# Shaping a minibinder against an Mvd1 C-terminal domain-containing protein

A tyrosine on one of the target's helices is the landmark of this site: a strand, a helix and the tail of the starting binder all meet at it. The target is a eukaryotic Mvd1 C-terminal domain-containing protein, or possibly one domain of it, and the binder has 66 residues. Every structure and binding outcome here is computed, not measured.

Target sequence: MQTAVDTSPLLAHRAAEVVPKRMLDMEAAYLARDFPAFAQLAMQDSNQFHATCLDTHPPIFYLNDVSRSVIQFVHAFNTACGEVRLGYTFDAGPNAVLLVLKQHTAQALAAVLHYFPPEVGSEASYVNREQMRVEAGRTGMPVGLADDFPMDPQPGTIKYVYHTDIGPGASVLPSAESLADSDGMPLKQA

Starting binder: DDDDRLAAFLLEFKDAGEDDEEMEEIIKAADEDPEAFIERLKAYAEKKGGHGSPILLKILELMAKS

Backbone model:
Amino acid sequence: MQTAVDTSPLLAHRAAEVVPKRMLDMEAAYLARDFPAFAQLAMQDSNQFHATCLDTHPPIFYLNDVSRSVIQFVHAFNTACGEVRLGYTFDAGPNAVLLVLKQHTAQALAAVLHYFPPEVGSEASYVNREQMRVEAGRTGMPVGLADDFPMDPQPGTIKYVYHTDIGPGASVLPSAESLADSDGMPLKQA
Amino acid sequence: DDDDRLAAFLLEFKDAGEDDEEMEEIIKAADEDPEAFIERLKAYAEKKGGHGSPILLKILELMAKS
Repeated sequence: MQTAVDTSPLLAHRAAEVVPKRMLDMEAAYLARDFPAFAQLAMQDSNQFHATCLDTHPPIFYLNDVSRSVIQFVHAFNTACGEVRLGYTFDAGPNAVLLVLKQHTAQALAAVLHYFPPEVGSEASYVNREQMRVEAGRTGMPVGLADDFPMDPQPGTIKYVYHTDIGPGASVLPSAESLADSDGMPLKQA
Repeated sequence: DDDDRLAAFLLEFKDAGEDDEEMEEIIKAADEDPEAFIERLKAYAEKKGGHGSPILLKILELMAKS
């Protein structure tokens, strides 16, 4: 069942010419710890992927109105921060993957909870990590974001927020959290 | 170093259509084993019959190595 995918000249060009170079650039940005470059590459790729979905016959529409609100939110968040701290990528479906450094996770979640709050009655099960929800409340969203991005909160449009960092946040260490990282191996923290 | 690690949020949309049940099963299984989340999300993306974004797969691979 690949007929629609095979009809897009843009998808063919993307596969042959664009993605291989972008993957090299993303790997280089990752190894250099250049999150703004990494996030921008991810967002640009997501935008291009969905443009090629439209170029199929019949056209493929994975993104919806909520996806578009999330995109606007991410750009507004970064503008309020004065730098790129949050990236997005959407795969073959409307659900969003947001990319963030661990140090900015609570701030980003605070903003997500403001603009995309749970449906009333679902608050307790909305985020997979209660400690992260509490930390988001303590940290708050970027100063000025609410004034600069006056989108009304959209309760109930996001059903669940799952956070993962594959890091030591899931373990308790006798000598402090500095002994482990996301691999589960004991390591000295910086 | 720990603070500079990449993290991610998956935002599961309400009424995402045919993806709702499969995504919820992925999330529920991953709650018991957070590292399994990456493998299950990778498998989910691959089941989209070649529509999956290779960039998302690359991101997941990089996160698993860190």

Each step makes one or two swaps in the current lead, the best design so far.

## The paired strand and the third helix

The binder's strand runs between two target strands, hydrogen-bonding to both. The first step changes one of its residues, Ala8, to Ile. The alanine meets target Thr164 through the backbone alone. From what the model says, this swap likely enhances binding, and it is carried forward.

Ile8 keeps the backbone bond and adds side-chain contact with target Val97 and Thr164. A beta-branched residue suits a strand, and this one probably fills space that alanine leaves empty.

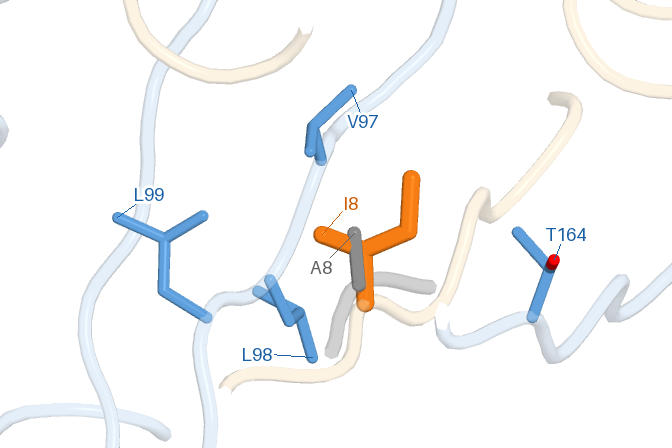
Ala8 to Ile, with the old side chain in gray, the new one in orange, and target Val97, Leu98, Leu99 and Thr164 in blue. Only one of the repeated predictions is pictured each time, with dashes for its possible hydrogen bonds; the text follows the consensus of the predictions, so the two can differ.

The next step pairs Asp2 to Ser with Ile55 to Glu. Asp2 only grazes target Lys102, while Ile55, on the binder's third helix, rests against target Met23, Met26 and Asp45. What the pair produces is essentially unaltered predicted binding, so the current lead stays.

Ser2 remains peripheral. Glu55 hydrogen-bonds to target Thr89 but brings its negative charge near target Asp45, so gain and penalty may cancel.

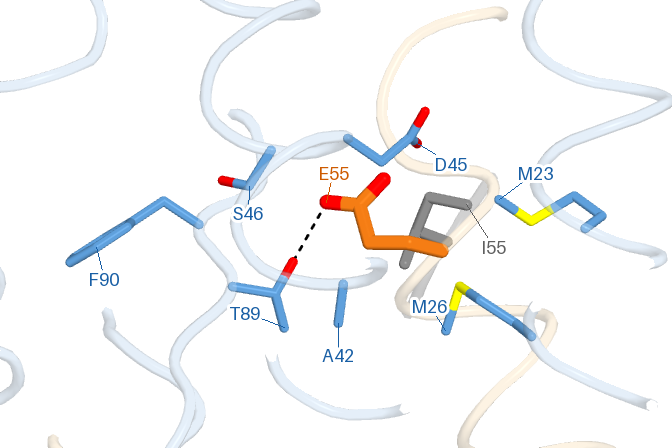
Ile55 to Glu among target Met23, Met26, Asp45 and Thr89.

Back on the strand, Leu10 to Lys comes with Leu11 to Asp. Leu10 touches target Asn95 and pairs with the backbone of target Tyr162; Leu11 nestles among target Ala96, Leu98, Ile158 and Val161. In this mutant, predicted binding is greatly diminished, and both leucines stay.

The model cannot place the binder reliably, so there are no new contacts to read. Burying a charge in the hydrophobic surroundings of Leu11 is a plausible cause, though neither swap is tested alone.

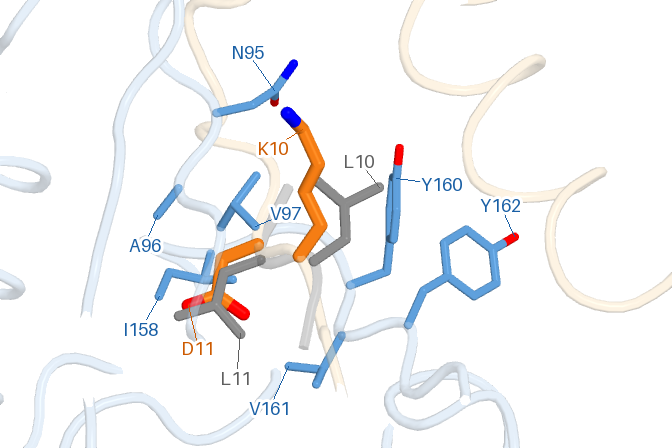
Leu10 to Lys and Leu11 to Asp, with target Asn95, Ala96, Ile158, Val161 and Tyr162.

Leu62 to Tyr alters a residue that lies against target Glu27 and Tyr30, the landmark tyrosine, and bonds to the latter through its backbone. The model indicates that this likely diminishes binding, and the swap is dropped.

Tyr62 touches target Tyr30 and Phe38 but gives up the backbone bond and the Glu27 contact. The ring may seat the helix less well.

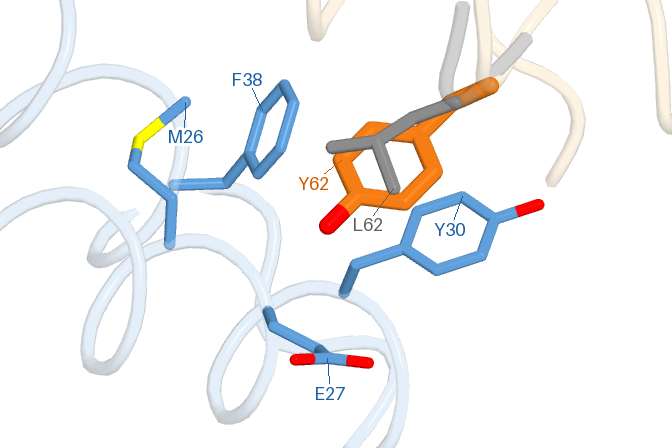
Leu62 to Tyr beside target Met26, Glu27, Tyr30 and Phe38.

## The strand's end and the first helix

Phe13 to Asp replaces a ring that spreads across target Asn64, Val66, Ser67, Pro94, Asn95, Ala96 and Ile158. What this swap produces is tighter predicted binding, and Asp13 joins the current lead.

The aspartate hydrogen-bonds to target Asn64, still touches Pro94 and bonds through its backbone to Asn95. Binder Asp20 also gains a bond to the target's Asn95 backbone. This partly polar patch seems to reward well-placed hydrogen bonds over broad coverage.

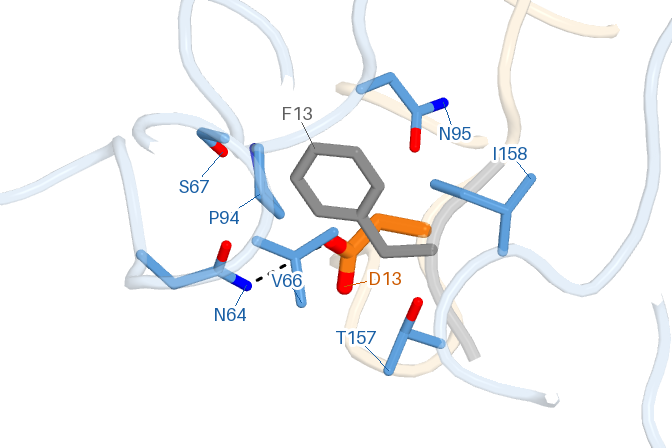
Phe13 to Asp with target Asn64, Val66, Pro94 and Asn95.

On the binder's first helix, Asp20 to Glu is combined with Ala30 to Tyr. Asp20 sits against target Gly93 and Asn95, and Ala30 against target Ile166. The double mutant shows diminished binding in the model and is set aside.

Glu20 bonds to target Gly93 and Asn95, and the new tyrosine to the backbone of target Gly167. These added contacts do not explain the decline.

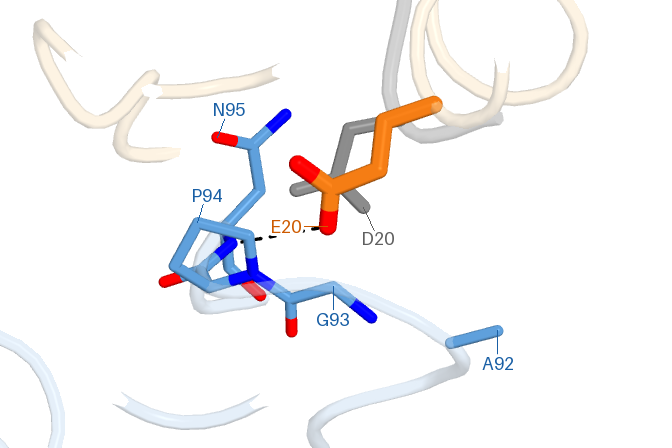
Asp20 to Glu at the target loop of Ala92, Gly93, Pro94 and Asn95.

Binder Met23 to Phe changes a residue that only brushes target Asp91. By the model's account, binding likely weakens, so methionine stays.

The phenylalanine makes just a glancing contact with target Val97, while binder Asp2 and Arg5 lose polar links to the target. Nothing local accounts for the result, though a rigid ring might disturb the binder's own packing.

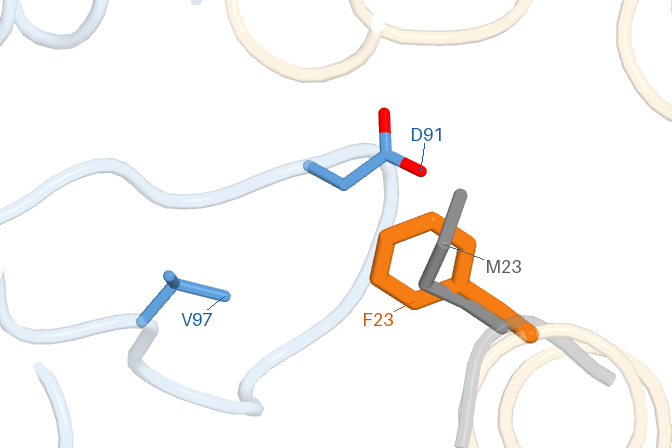
Binder Met23 to Phe near target Asp91 and Val97.

## Along the helices and the strand

Leu62 to Trp returns to the leucine beside target Glu27 and Tyr30. The predicted result is about the same binding, and leucine is retained.

Trp62 keeps those contacts, including the backbone bond, and also reaches target Met26 and Phe38. Size alone therefore cannot explain the result with tyrosine; preserving the original seating may matter more.

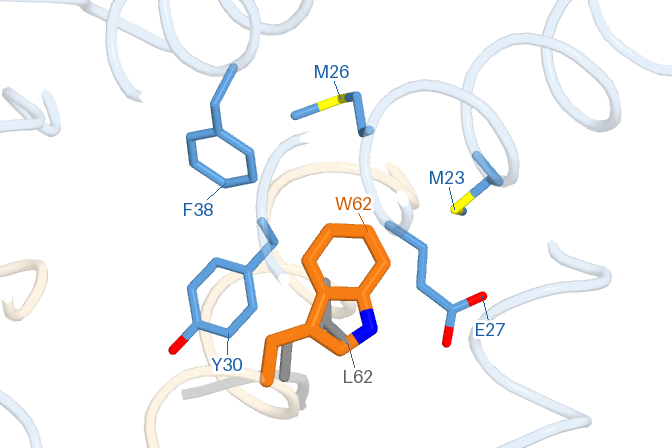
Leu62 to Trp against target Met26, Glu27, Tyr30 and Phe38.

Glu12 to Val and Asp13 to Asn together remove neighboring negative charges. Glu12 lies along target Lys159 and Tyr160, and Asp13 bonds to target Asn64. For this mutant, computed binding is diminished, and neither swap is kept.

Val12 preserves the backbone pairing but loses side-chain contact with target Lys159, while Asn13 retains the Asn64 bond. Lost charge may be responsible, but this step cannot say at which position.

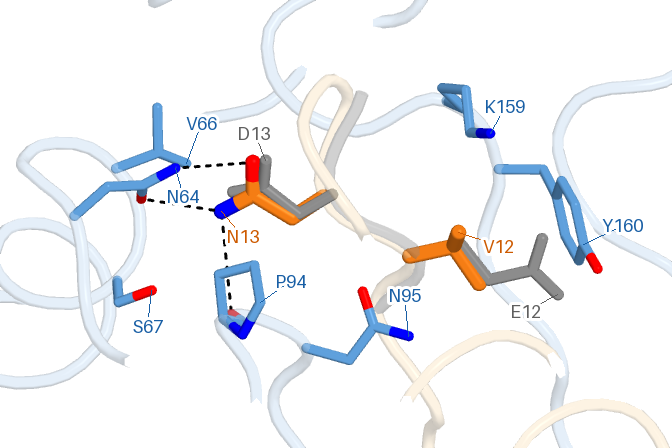
Glu12 to Val and Asp13 to Asn, with target Asn64, Pro94, Lys159 and Tyr160.

Leu60 to Ile reshapes a third-helix residue that scarcely reaches target Ile166. From what the model says, it likely diminishes binding, so the current lead stands.

Ile60 meets target Ile166 more fully, but binder Glu24 and Tyr44 lose hydrogen bonds to the target. Beta-branching is less comfortable in a helix and may shift the binder's packing.

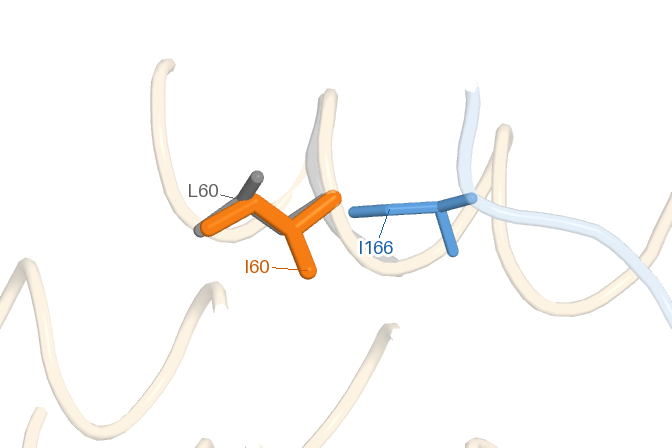
Leu60 to Ile next to target Ile166.

Phe9 to Tyr arrives with Ala30 to Glu. Phe9 sits among target Val100, Thr105, Leu109 and His163, while Ala30 touches target Ile166. What the pair produces is weaker predicted binding, and it is discarded.

Tyr9 bonds to the backbone of target Thr105, and Glu30 to target Thr164. These bonds may not repay the cost of stripping water from the new polar groups, though either swap could be responsible.

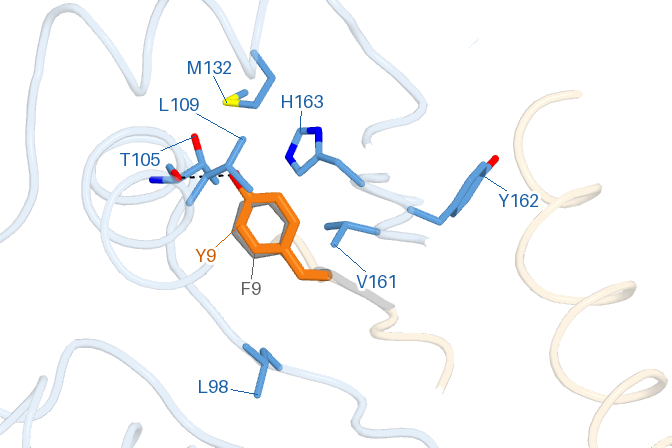
Phe9 to Tyr among target Thr105, Leu109, Met132, Val161 and His163.

## Around the target's Phe90 to Asn95 loop

Asp20 to Asn neutralizes the residue that touches target Gly93 and bonds to the backbone of target Asn95. The mutant's modelled binding is diminished, so aspartate remains.

Asn20 loses that bond and only skims the loop. A carboxylate is a stronger hydrogen-bond acceptor than an amide, which may explain the difference.

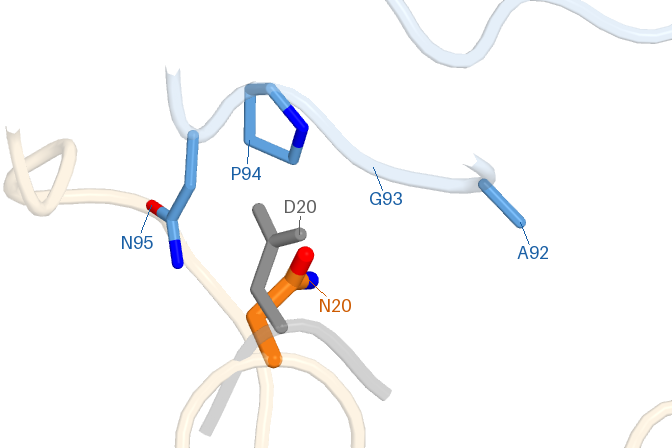
Asp20 to Asn beside target Ala92, Gly93, Pro94 and Asn95.

Pro34 to Gln is paired with Ser53 to Asn. Pro34 has no lasting target contact; Ser53 touches target Asp91 and bonds to it through the backbone. According to the model, the pair likely enhances binding, and both swaps enter the current lead.

Asn53 keeps the Asp91 contacts, leans on target Phe49, and hydrogen-bonds to target Thr89 and the Phe90 backbone. Gln34 hardly reaches the target. Asparagine's longer polar reach is an appealing explanation, but the two contributions are not separated.

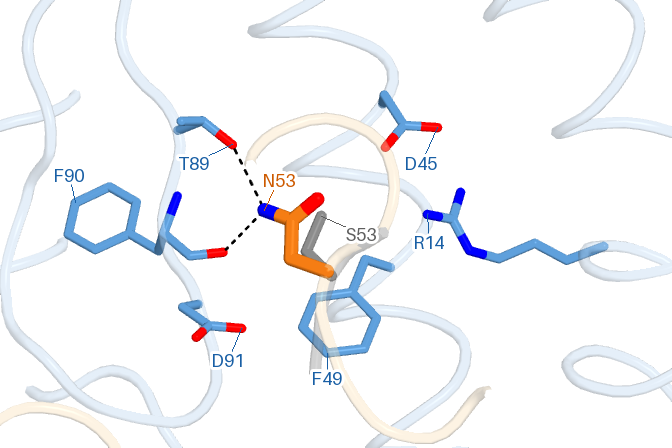
Ser53 to Asn with target Phe49, Thr89, Phe90 and Asp91.

## The strand's side chains and nearby hydrophobic surfaces

Asp3 to Glu accompanies another try of Glu12 to Val. Asp3 pairs with target Gln103, and Glu12 now forms a salt bridge with target Lys159. What they produce is little change in predicted binding, and neither is adopted.

Both positions keep their backbone bonds, and the salt bridge appears dispensable. This hints that Asp13 to Asn was the costly part of the earlier pair, although the backgrounds differ.

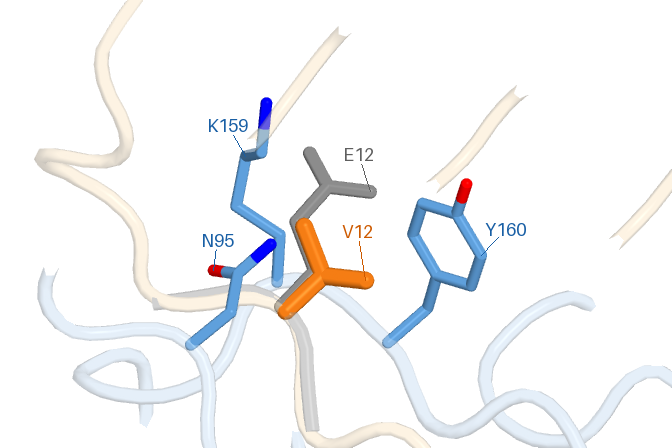
Glu12 to Val near target Asn95, Lys159 and Tyr160.

Leu6 to Val shortens a side chain lodged against target Tyr30, Phe35 and Phe38. In this mutant, predicted binding is preserved, and the current lead is unchanged.

Val6 reaches the same rings, so a smaller hydrophobic residue seems sufficient. Binder Leu62 loses its backbone bond to target Tyr30, suggesting that this bond is not essential by itself.

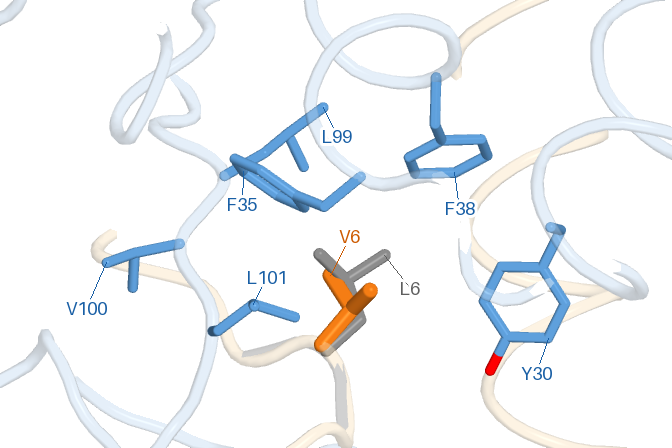
Leu6 to Val against target Tyr30, Phe35 and Phe38.

Phe9 to Leu removes the ring that contacts target Val100, Thr105, Leu109, Val161 and His163. The model suggests this likely has no real effect on binding, and phenylalanine stays.

Leu9 touches target Thr105, Ala108, Leu109 and His163. The pocket apparently needs nonpolar bulk more than aromaticity.

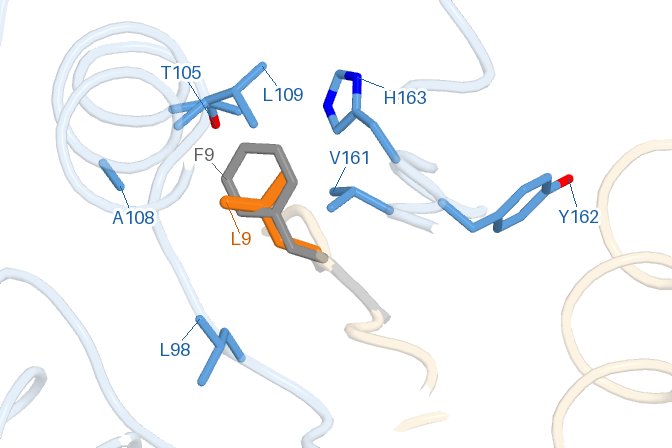
Phe9 to Leu among target Thr105, Ala108, Leu109 and His163.

Ala7 to Met lengthens a residue that pairs with the backbone of target Val100 and touches target Asp165. The swap yields about the same computed binding and is not carried forward.

Met7 extends to target Lys102 and His163, while binder Arg5 loses its side-chain contact with Lys102. The methionine may simply trade one contact for another.

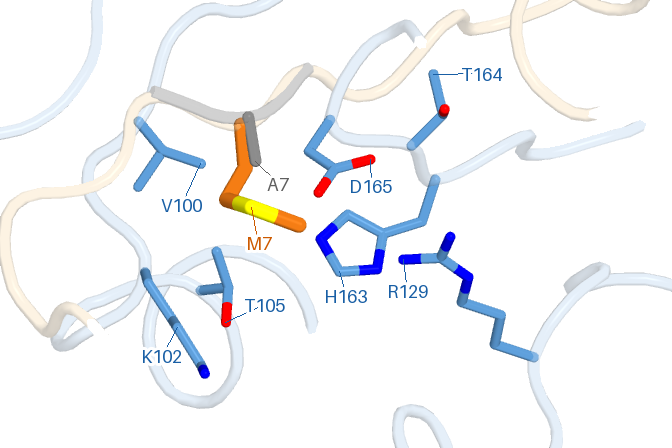
Ala7 to Met with target Val100, Lys102, His163 and Asp165.

Ile59 to Phe enlarges a third-helix residue set against target Met26, Phe38 and Leu99. For this mutant, expected binding is diminished, and isoleucine is kept.

Phe59 holds those contacts and adds target Thr89 and Val97, but binder Asp4 and Arg5 lose contacts elsewhere. The ring may crowd a space that is already well filled.

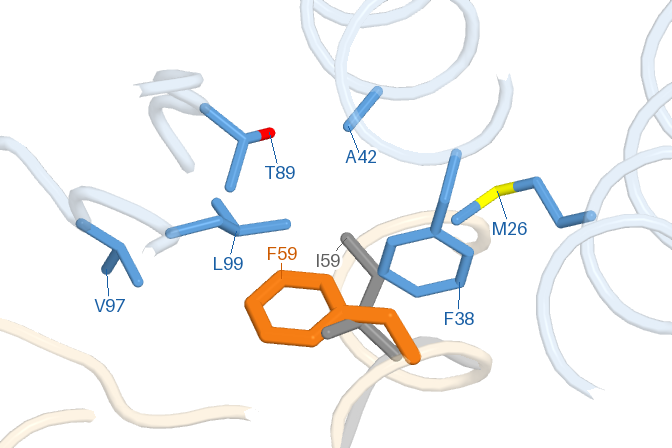
Ile59 to Phe among target Met26, Phe38, Thr89, Val97 and Leu99.

## The whole interface

The best design carries Ala8 to Ile, Phe13 to Asp, Pro34 to Gln and Ser53 to Asn. Its predicted binding is far better than that of the starting binder, and its interface is modelled with confidence.

Final binder: DDDDRLAIFLLEDKDAGEDDEEMEEIIKAADEDQEAFIERLKAYAEKKGGHGNPILLKILELMAKS

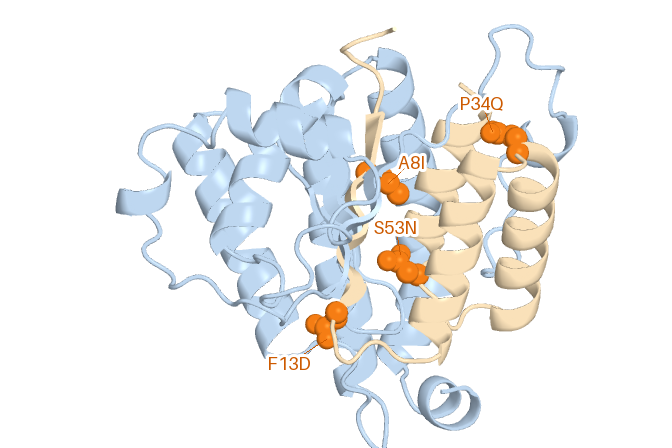
The final complex, with the target in pale blue, the binder in pale orange and the changed side chains as orange spheres.

The predictions favor a binder strand that pairs with the target on both edges and carries nonpolar side chains at positions 6, 8, 9 and 11. Isoleucine is preferred to alanine at 8, while 6 and 9 accept somewhat smaller hydrophobic residues. On the third helix, Ile59 and either leucine or tryptophan at 62 suit the surface around target Met26, Tyr30 and Phe38.

Near target Asn64 and the Phe90 to Asn95 loop, the predictions favor short polar side chains: aspartate at binder positions 13 and 20, and asparagine at 53, tested only together with Gln34. They disfavor charging positions 10 and 11 together most of all, and also Asn20, Phe23, Phe59, Ile60 and Tyr62. Larger residues at binder position 30 deserve caution, though they appear only in paired swaps. Throughout, extra contacts alone are a poor guide to predicted binding.